# Side-chain changes in a minibinder for prefoldin subunit 2

A phenylalanine sits on a strand of prefoldin subunit 2, next to a helical surface bearing leucines, valines and glutamates. This part of the eukaryotic protein was the site for an 80-residue minibinder. Every structure and every effect on binding described here came from computation, with nothing measured in an experiment.

Target sequence: MSSSTSKRPSDQELTQTYNTMKSELSSLAQKIGELETEADEHSLVVDTIAPLDGDRKCFRLVGGVLVERTVKEVLPALKTNQEGIRTVTTQLVQTYKKKEDEFMAFQKKYNIQVKQ

Starting binder: SKFFKRMVKKLDEKAPDINGMTPEEIIEEHEEIGEKVLEEIREELKEEDGLDEEEVEEEMKKLRRVMKLYLQYPPPPKNQ

Computed backbone of the complex, before any changes:
């Protein structure tokens, strides 16, 4: 049955797939960079607050409302947020590597030659 | 970063005793202090660190982002 042979998709279909994969990689890279910056910002604040006395007054701005807390109450939440950001970043890096491999395999499978 | 550490040092130097303040007073005081500190750092970036205007603006954007996060946790009071 010759319909089972691997026919090459049209040039239009290949171009659309190529651009979609490239766009996915670009979006992941941008998000990873944004999360890395956010994680670094959290690290700076954590390092500054962590040595303070646990009973020291702190305030959180929640939805435009200032809520009174203490260092020992806010530090764990801030560290949890930081850990969450880093966990998501690690997951996105793994996804990026997988998508990058798929993109390279796609280009090799269809012998795609793109300048740049 | 050294500019963030400089910012925190200036905030500590200007920190009021917040004990007994209302939430509204704390917000207003920290916003006023934050703007004074950012302006001092802006001048220092130009004069002491030799940054051009584009570099200064980029660093000021970064510092403003971190200051907003930091000021949710006000600086320690002086003379504790």
């Amino acid at each position: 049955m010759s319909s089972s042979t691997s026919k090459r998709p049209s040039d239009q279909e290949l171009t659309q797939t190529y651009n979609t994969m490239k766009s996915e990689l670009s979006s992941l890279a941008q998000k990873i960079g944004e999360l890395e910056t956010e994680a670094d910002e959290h690290s700076l604040v954590v390092d500054t607050i962590a040595p303070l006395d646990g009973d020291r007054k702190c305030f959180r701005l929640v939805g435009g409302v200032l809520v009174e807390r203490t260092v020992k109450e806010v530090l764990p939440a801030l560290k949890t947020n930081q850990e969450g950001i880093r966990t998501v970043t690690t997951q996105l890096v793994q996804t990026y590597k997988k998508k990058e491999d798929e993109f390279m395999a796609f280009q090799k499978k269809y012998n795609i030659q793109v300048k740049q | 970063s050294k500019f963030f550490k400089r910012m925190v040092k200036k905030l500590d130097e200007k920190a009021p005793d917040i004990n007994g303040m209302t939430p509204e007073e704390i917000i207003e005081e920290h916003e006023e202090i934050g703007e004074k500190v950012l302006e001092e750092i802006r001048e220092e970036l130009k004069e002491e660190d030799g940054l051009d205007e584009e570099e200064v603006e980029e660093e000021m954007k970064k510092l403003r982002r971190v200051m907003k996060l930091y000021l949710q946790y006000p600086p320690p009071p002086k003379n504790q």

In the starting model, binder F4 and V8 on helix 1 lay against target L44 and T48. From helix 3, binder R65, V66, L69 and Y70 covered the target helix from E41 to T48, and Y73 reached target R60, V74 and L78. Binder I18 and P74 met the strand phenylalanine, F59, while I26 touched target L66 and P76 touched target R56.

Each variant was made from, and compared with, the current lead, initially the starting binder. All substitutions were in the binder.

## L69→P

L69→P was predicted to weaken binding. The leucine had packed against target H42 and V45, and the variant had no reliable docked position. Proline offers less nonpolar reach and lacks the amide hydrogen a helix needs, so it probably harmed both the contact and helix 3.

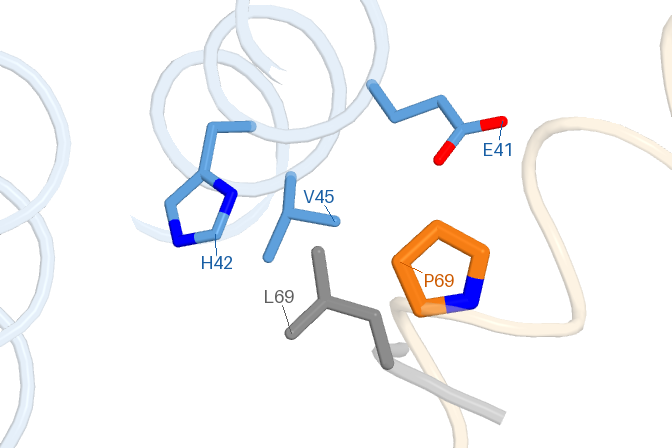
L69→P near target E41, H42 and V45, with the old side chain gray, the new one orange and target residues blue. In every panel, a dashed line is a polar contact in that particular model; only those that persist from model to model count as bonds in the text.

## P23→G

P23→G left predicted binding about the same. Both residues only grazed target L66 from helix 2, suggesting a peripheral position, although binder P74 lost its packing on target F59. The substitution was not kept.

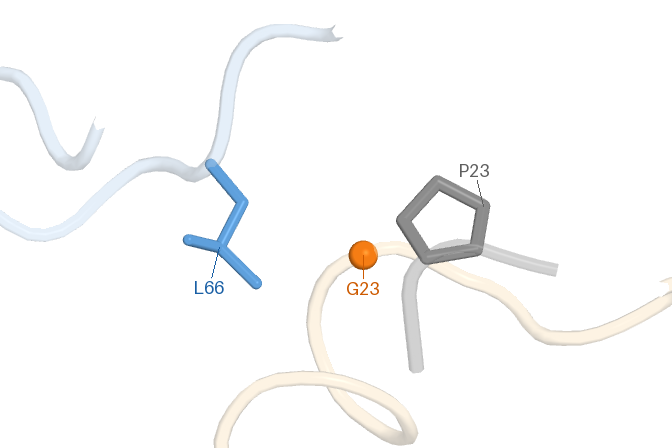
P23→G beside target L66.

## I18→V, Q72→K and Y73→K

The calculation disfavored I18→V, Q72→K and Y73→K together, and gave no dependable pose. I18 had rested on target F59, Q72 had brushed F59, R60 and L61, and Y73 had packed on R60, V74 and L78. Putting lysine beside an arginine and nonpolar side chains was a plausible cost, though the substitutions were not separated.

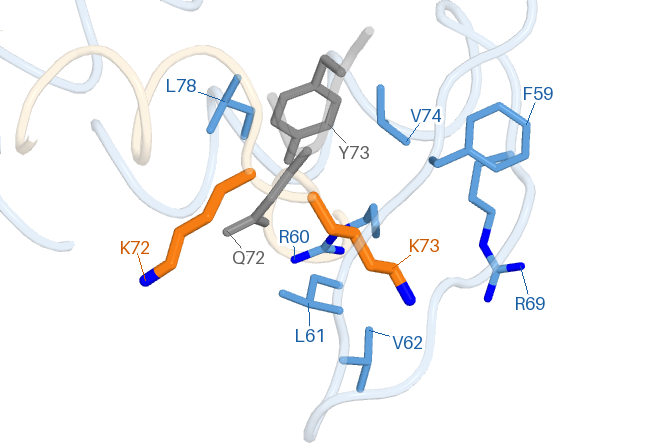
Y73→K and Q72→K laid onto the earlier pose, near target F59, R60, L61, V74 and L78.

## Y70→H and Y73→N

Pairing Y70→H with Y73→N was predicted to weaken binding, and the docking became uncertain. Y70 had covered target V45 and T48. Both replacements were smaller and more polar, probably a poor match for the largely nonpolar surface beneath the tyrosines.

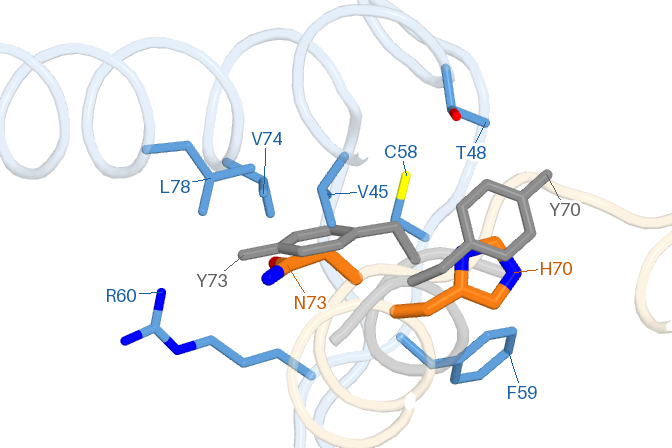
Y70→H and Y73→N near target V45, T48, R60, V74 and L78.

## F4→V

F4→V alone was disfavored by the calculation. The phenyl ring had packed on target L44, and with valine the binder could not be placed confidently. A short, branched side chain may not span the distance from helix 1 to that leucine.

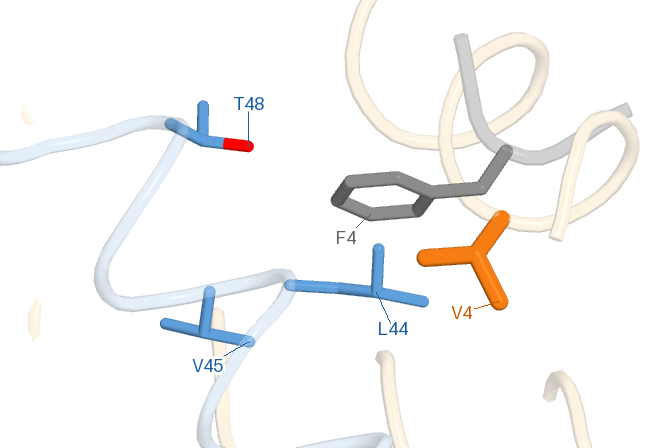
F4→V near target L44, V45 and T48.

## F4→Y, V8→I and Y73→K

Weaker binding was predicted for F4→Y, V8→I and Y73→K, with no trustworthy pose. The helix 1 changes added a hydroxyl near target L44 and a carbon near T48. Lysine again removed the ring lying on target V74 and L78, so the milder changes could not be judged individually.

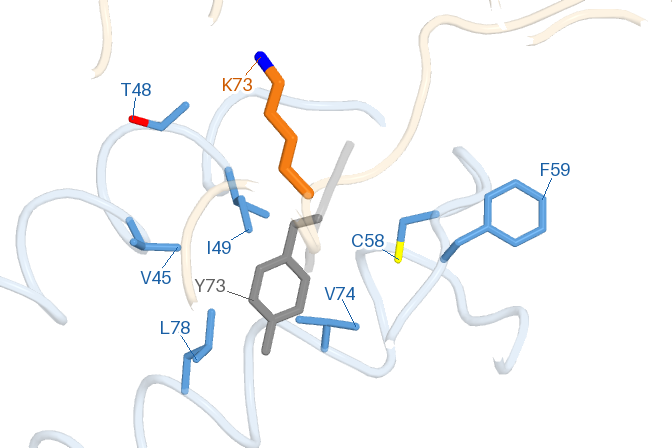
Y73→K near target V45, I49, F59, V74 and L78.

## P23→L, L69→V and Y70→N

P23→L, L69→V and Y70→N were jointly disfavored, and the model did not settle on a pose. P23 had hardly touched the target, whereas binder L69 and Y70 had both covered target V45. Shrinking both plausibly uncovered that nonpolar patch.

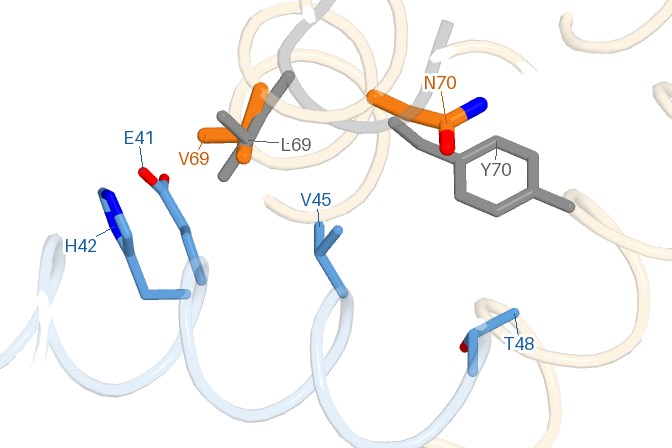
L69→V and Y70→N near target E41, H42, V45 and T48.

## F4→L, I18→E and L69→G

The combination of F4→L, I18→E and L69→G was predicted to weaken binding and left the complex poorly defined. It removed the ring at target L44, introduced a charge where isoleucine had met F59, and deleted the side chain over H42 and V45. Any of these could have contributed.

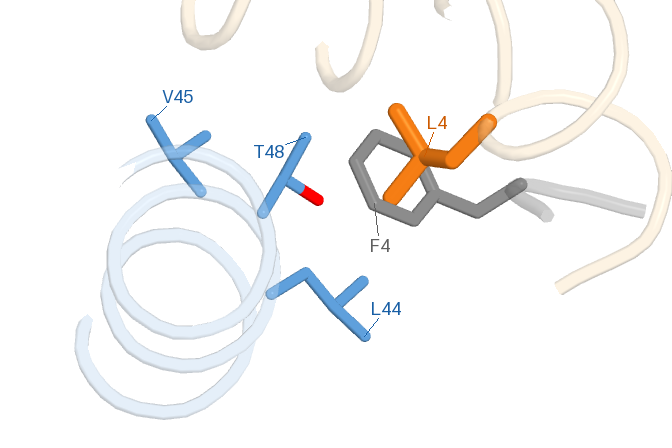
F4→L laid onto the earlier pose, near target L44, V45 and T48.

## Q72→L

Q72→L made no appreciable difference to the calculation. Glutamine had only skimmed target F59, R60 and L61, while the leucine formed a backbone-to-backbone hydrogen bond with F59. Such a bond needs no particular side chain and brought no evident gain, so the current lead stayed.

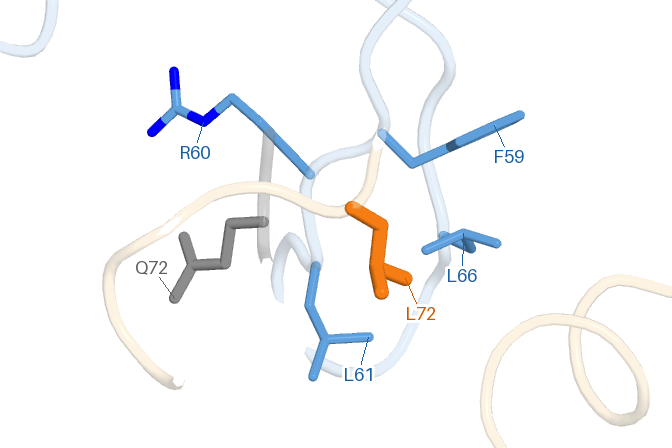
Q72→L near target F59, R60, L61 and L66.

## R65→A and P75→S

The calculation disfavored R65→A with P75→S and found no convincing arrangement. Alanine could not retain the arginine's salt bridge to target E41. P75 had made only glancing contact with target R56, but serine may also have loosened the binder's tail.

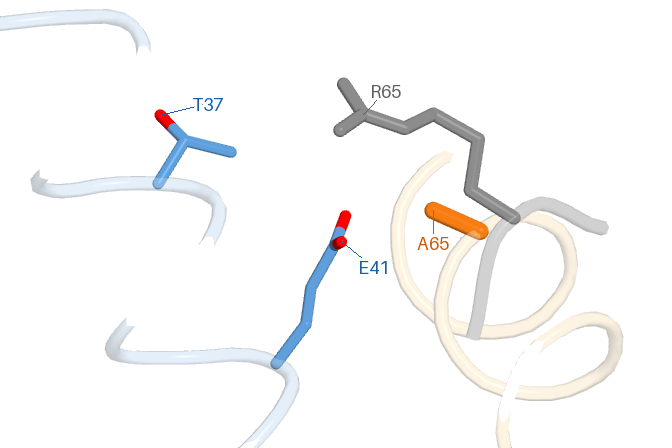
R65→A near target T37 and E41.

## F4→V and R65→E

F4→V plus R65→E was predicted to weaken binding, again without a secure pose. Glutamate replaced the attraction to target E41 with likely repulsion. Since F4→V had been disfavored alone, the cost of the charge reversal remained unknown.

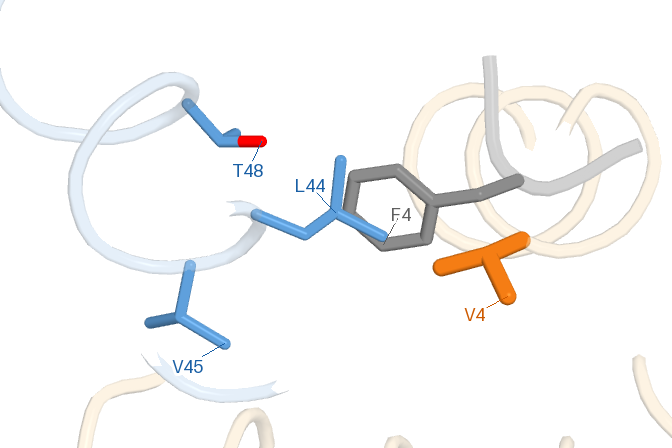
F4→V beside target L44, V45 and T48.

## P77→V

P77→V was predicted to strengthen binding and became the current lead. Neither residue held a consistent target contact, so direct packing did not explain the gain. Elsewhere, binder P74 shifted from target F59 to I49, and P76 left target R56. Removing a proline may have let the tail settle differently.

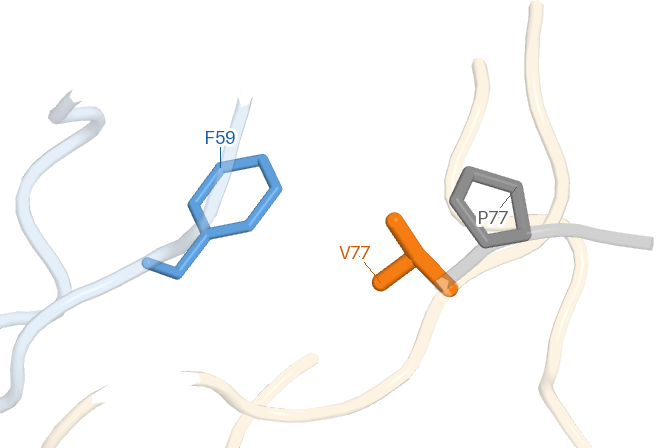
P77→V near target F59, with the old binder laid onto the new pose.

## L71→G

L71→G was disfavored by the calculation. Leucine had no persistent target contact and glycine merely brushed target F59, so the contacts offered little explanation. Glycine may have destabilized helix 3 or removed packing within the binder.

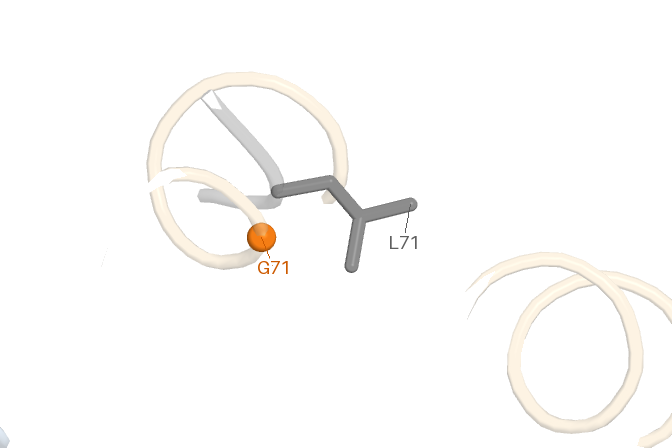
L71→G, with no target residue close enough to be drawn.

## Y73→I

Predicted binding weakened with Y73→I, and the pose became unreliable. Isoleucine kept a nonpolar character, but probably could not reach across target R60, V74 and L78 as the long, flat tyrosine had.

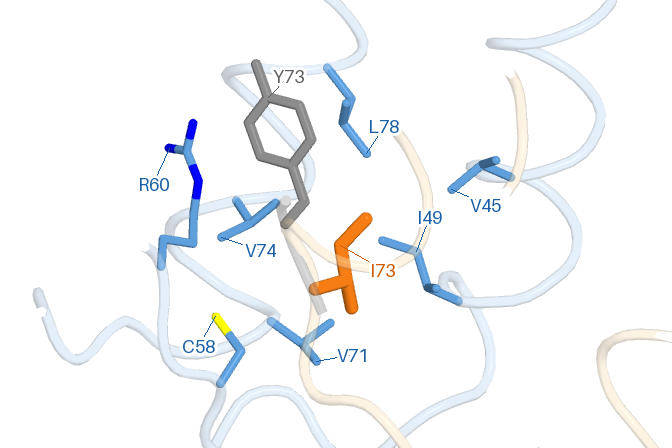
Y73→I near target V45, I49, R60, V74 and L78.

## F4→L and Y70→D

F4→L with Y70→D was strongly disfavored, leaving no credible docking. In the current lead, F4 packed on target L44 and V45, and Y70 on V45 and T48. Losing both rings while bringing a carboxylate to this patch probably explained the large penalty.

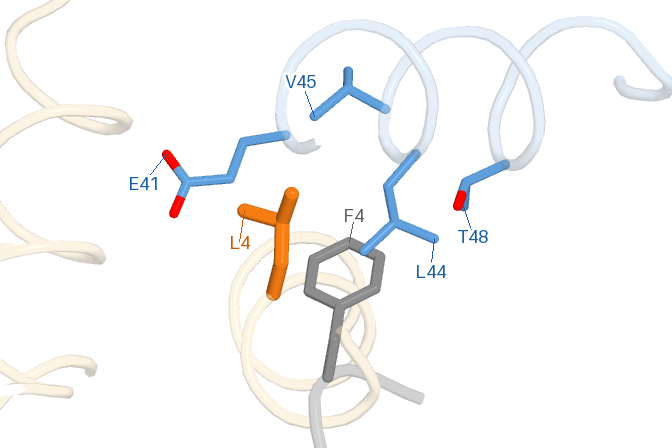
F4→L near target E41, L44, V45 and T48.

## Q72→K and P74→M

The calculation favored Q72→K with P74→M, and both were carried forward. Lysine, like glutamine, only grazed target F59 and R60. Proline had packed on target I49, while methionine also reached C58 and V71. A flexible, nonpolar chain filling the space between helices and strand was the likelier source of the gain, though it was not tested alone.

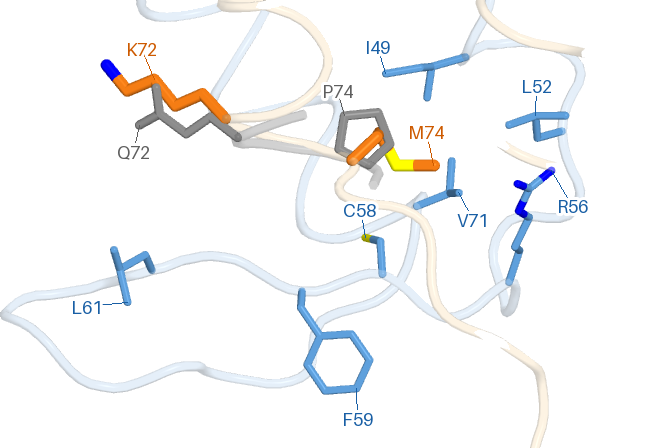
P74→M and Q72→K near target I49, C58, F59, L61 and V71.

## F4→N and R65→V

Binding was predicted to weaken sharply with F4→N and R65→V, and no firm pose emerged. F4 now covered target L44, V45 and T48, while R65 both packed against E41 and paired with its charge. A small polar amide and a short uncharged side chain seemed ill suited to those respective roles.

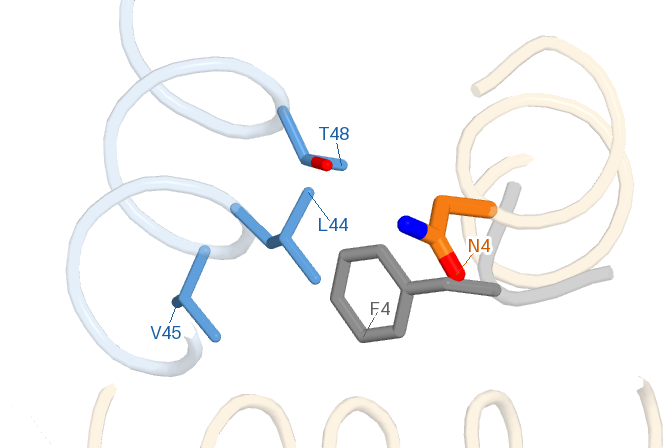
F4→N near target L44, V45 and T48.

## V66→L, P75→I and V77→I

V66→L, P75→I and V77→I were together predicted to strengthen binding greatly, and all entered the current lead. Binder L66 retained the valine's contacts with target E41 and L44. I75 kept the proline's packing on target F59 and added a backbone hydrogen bond to it, plausibly because isoleucine has the amide hydrogen that proline lacks. V77 had by now come to rest on F59, and I77 extended to target K57 as well.

Binder Y73 also gained target A77 and binder M74 gained R56, while Y70 lost V45. The tail appeared to fit the strand better, but no single substitution could be credited.

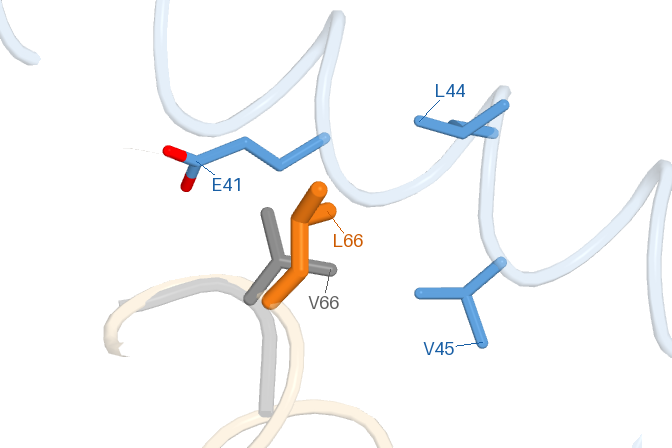
V66→L near target E41, L44 and V45.

## Y73→L

Y73→L was strongly disfavored by the calculation. Tyrosine had packed on target R60, V74, A77 and L78 and hydrogen-bonded to N81, whereas leucine retained only L78. As with isoleucine, a nonpolar side chain apparently could not replace the ring and its hydroxyl.

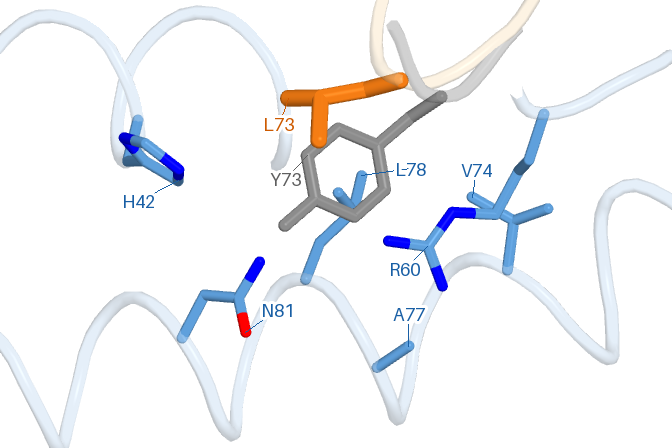
Y73→L near target H42, R60, V74, A77, L78 and N81.

## The resulting binder

The best design overall carried V66→L, Q72→K, P74→M, P75→I and V77→I, the last following P77→V. It had a confidently modelled interface and was predicted to bind far more strongly than the starting binder.

Final binder: SKFFKRMVKKLDEKAPDINGMTPEEIIEEHEEIGEKVLEEIREELKEEDGLDEEEVEEEMKKLRRLMKLYLKYMIPIKNQ

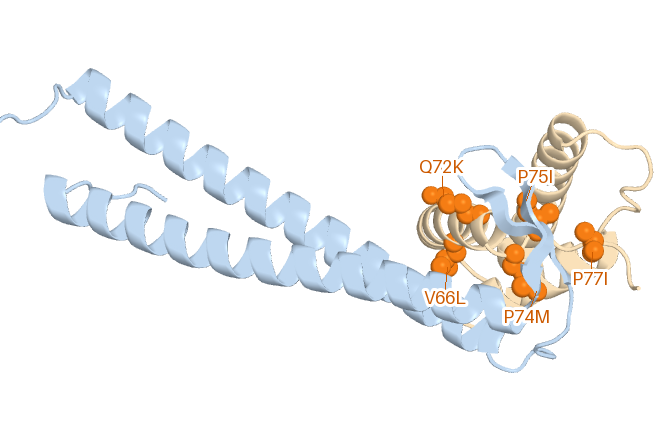
The final complex, with the target pale blue, the binder pale orange and side chains that differ from the start as orange spheres.

## What the predictions favor at this site

Along the target helix from E41 to I49, the predictions favored substantial nonpolar side chains: binder F4 over L44, V45 and T48, leucines at 66 and 69, and Y70 against I49. Binder R65 supplied the positive partner for target E41, although neither it nor Y70 was changed alone. Tyrosine was clearly preferred at binder position 73, where it spanned target R60, V74, A77 and L78 and hydrogen-bonded to N81.

At the target strand, the favored tail had methionine at 74 reaching I49, C58 and V71, and isoleucines at 75 and 77 against F59. Backbone hydrogen bonds joined binder I75 to target F59 and binder K72 to target L61, with the side chain at 72 seeming to matter little. Binder I18 on F59, I26 and I27 on target L66, and a salt bridge from D12 to target R56 supported this core.

The calculations argued against shrinking F4, replacing Y73 with an aliphatic residue, or placing proline at 69 or glycine at 71 in helix 3. Variants that put small polar or charged residues on the nonpolar contacts were also disfavored, though always in combination with other changes.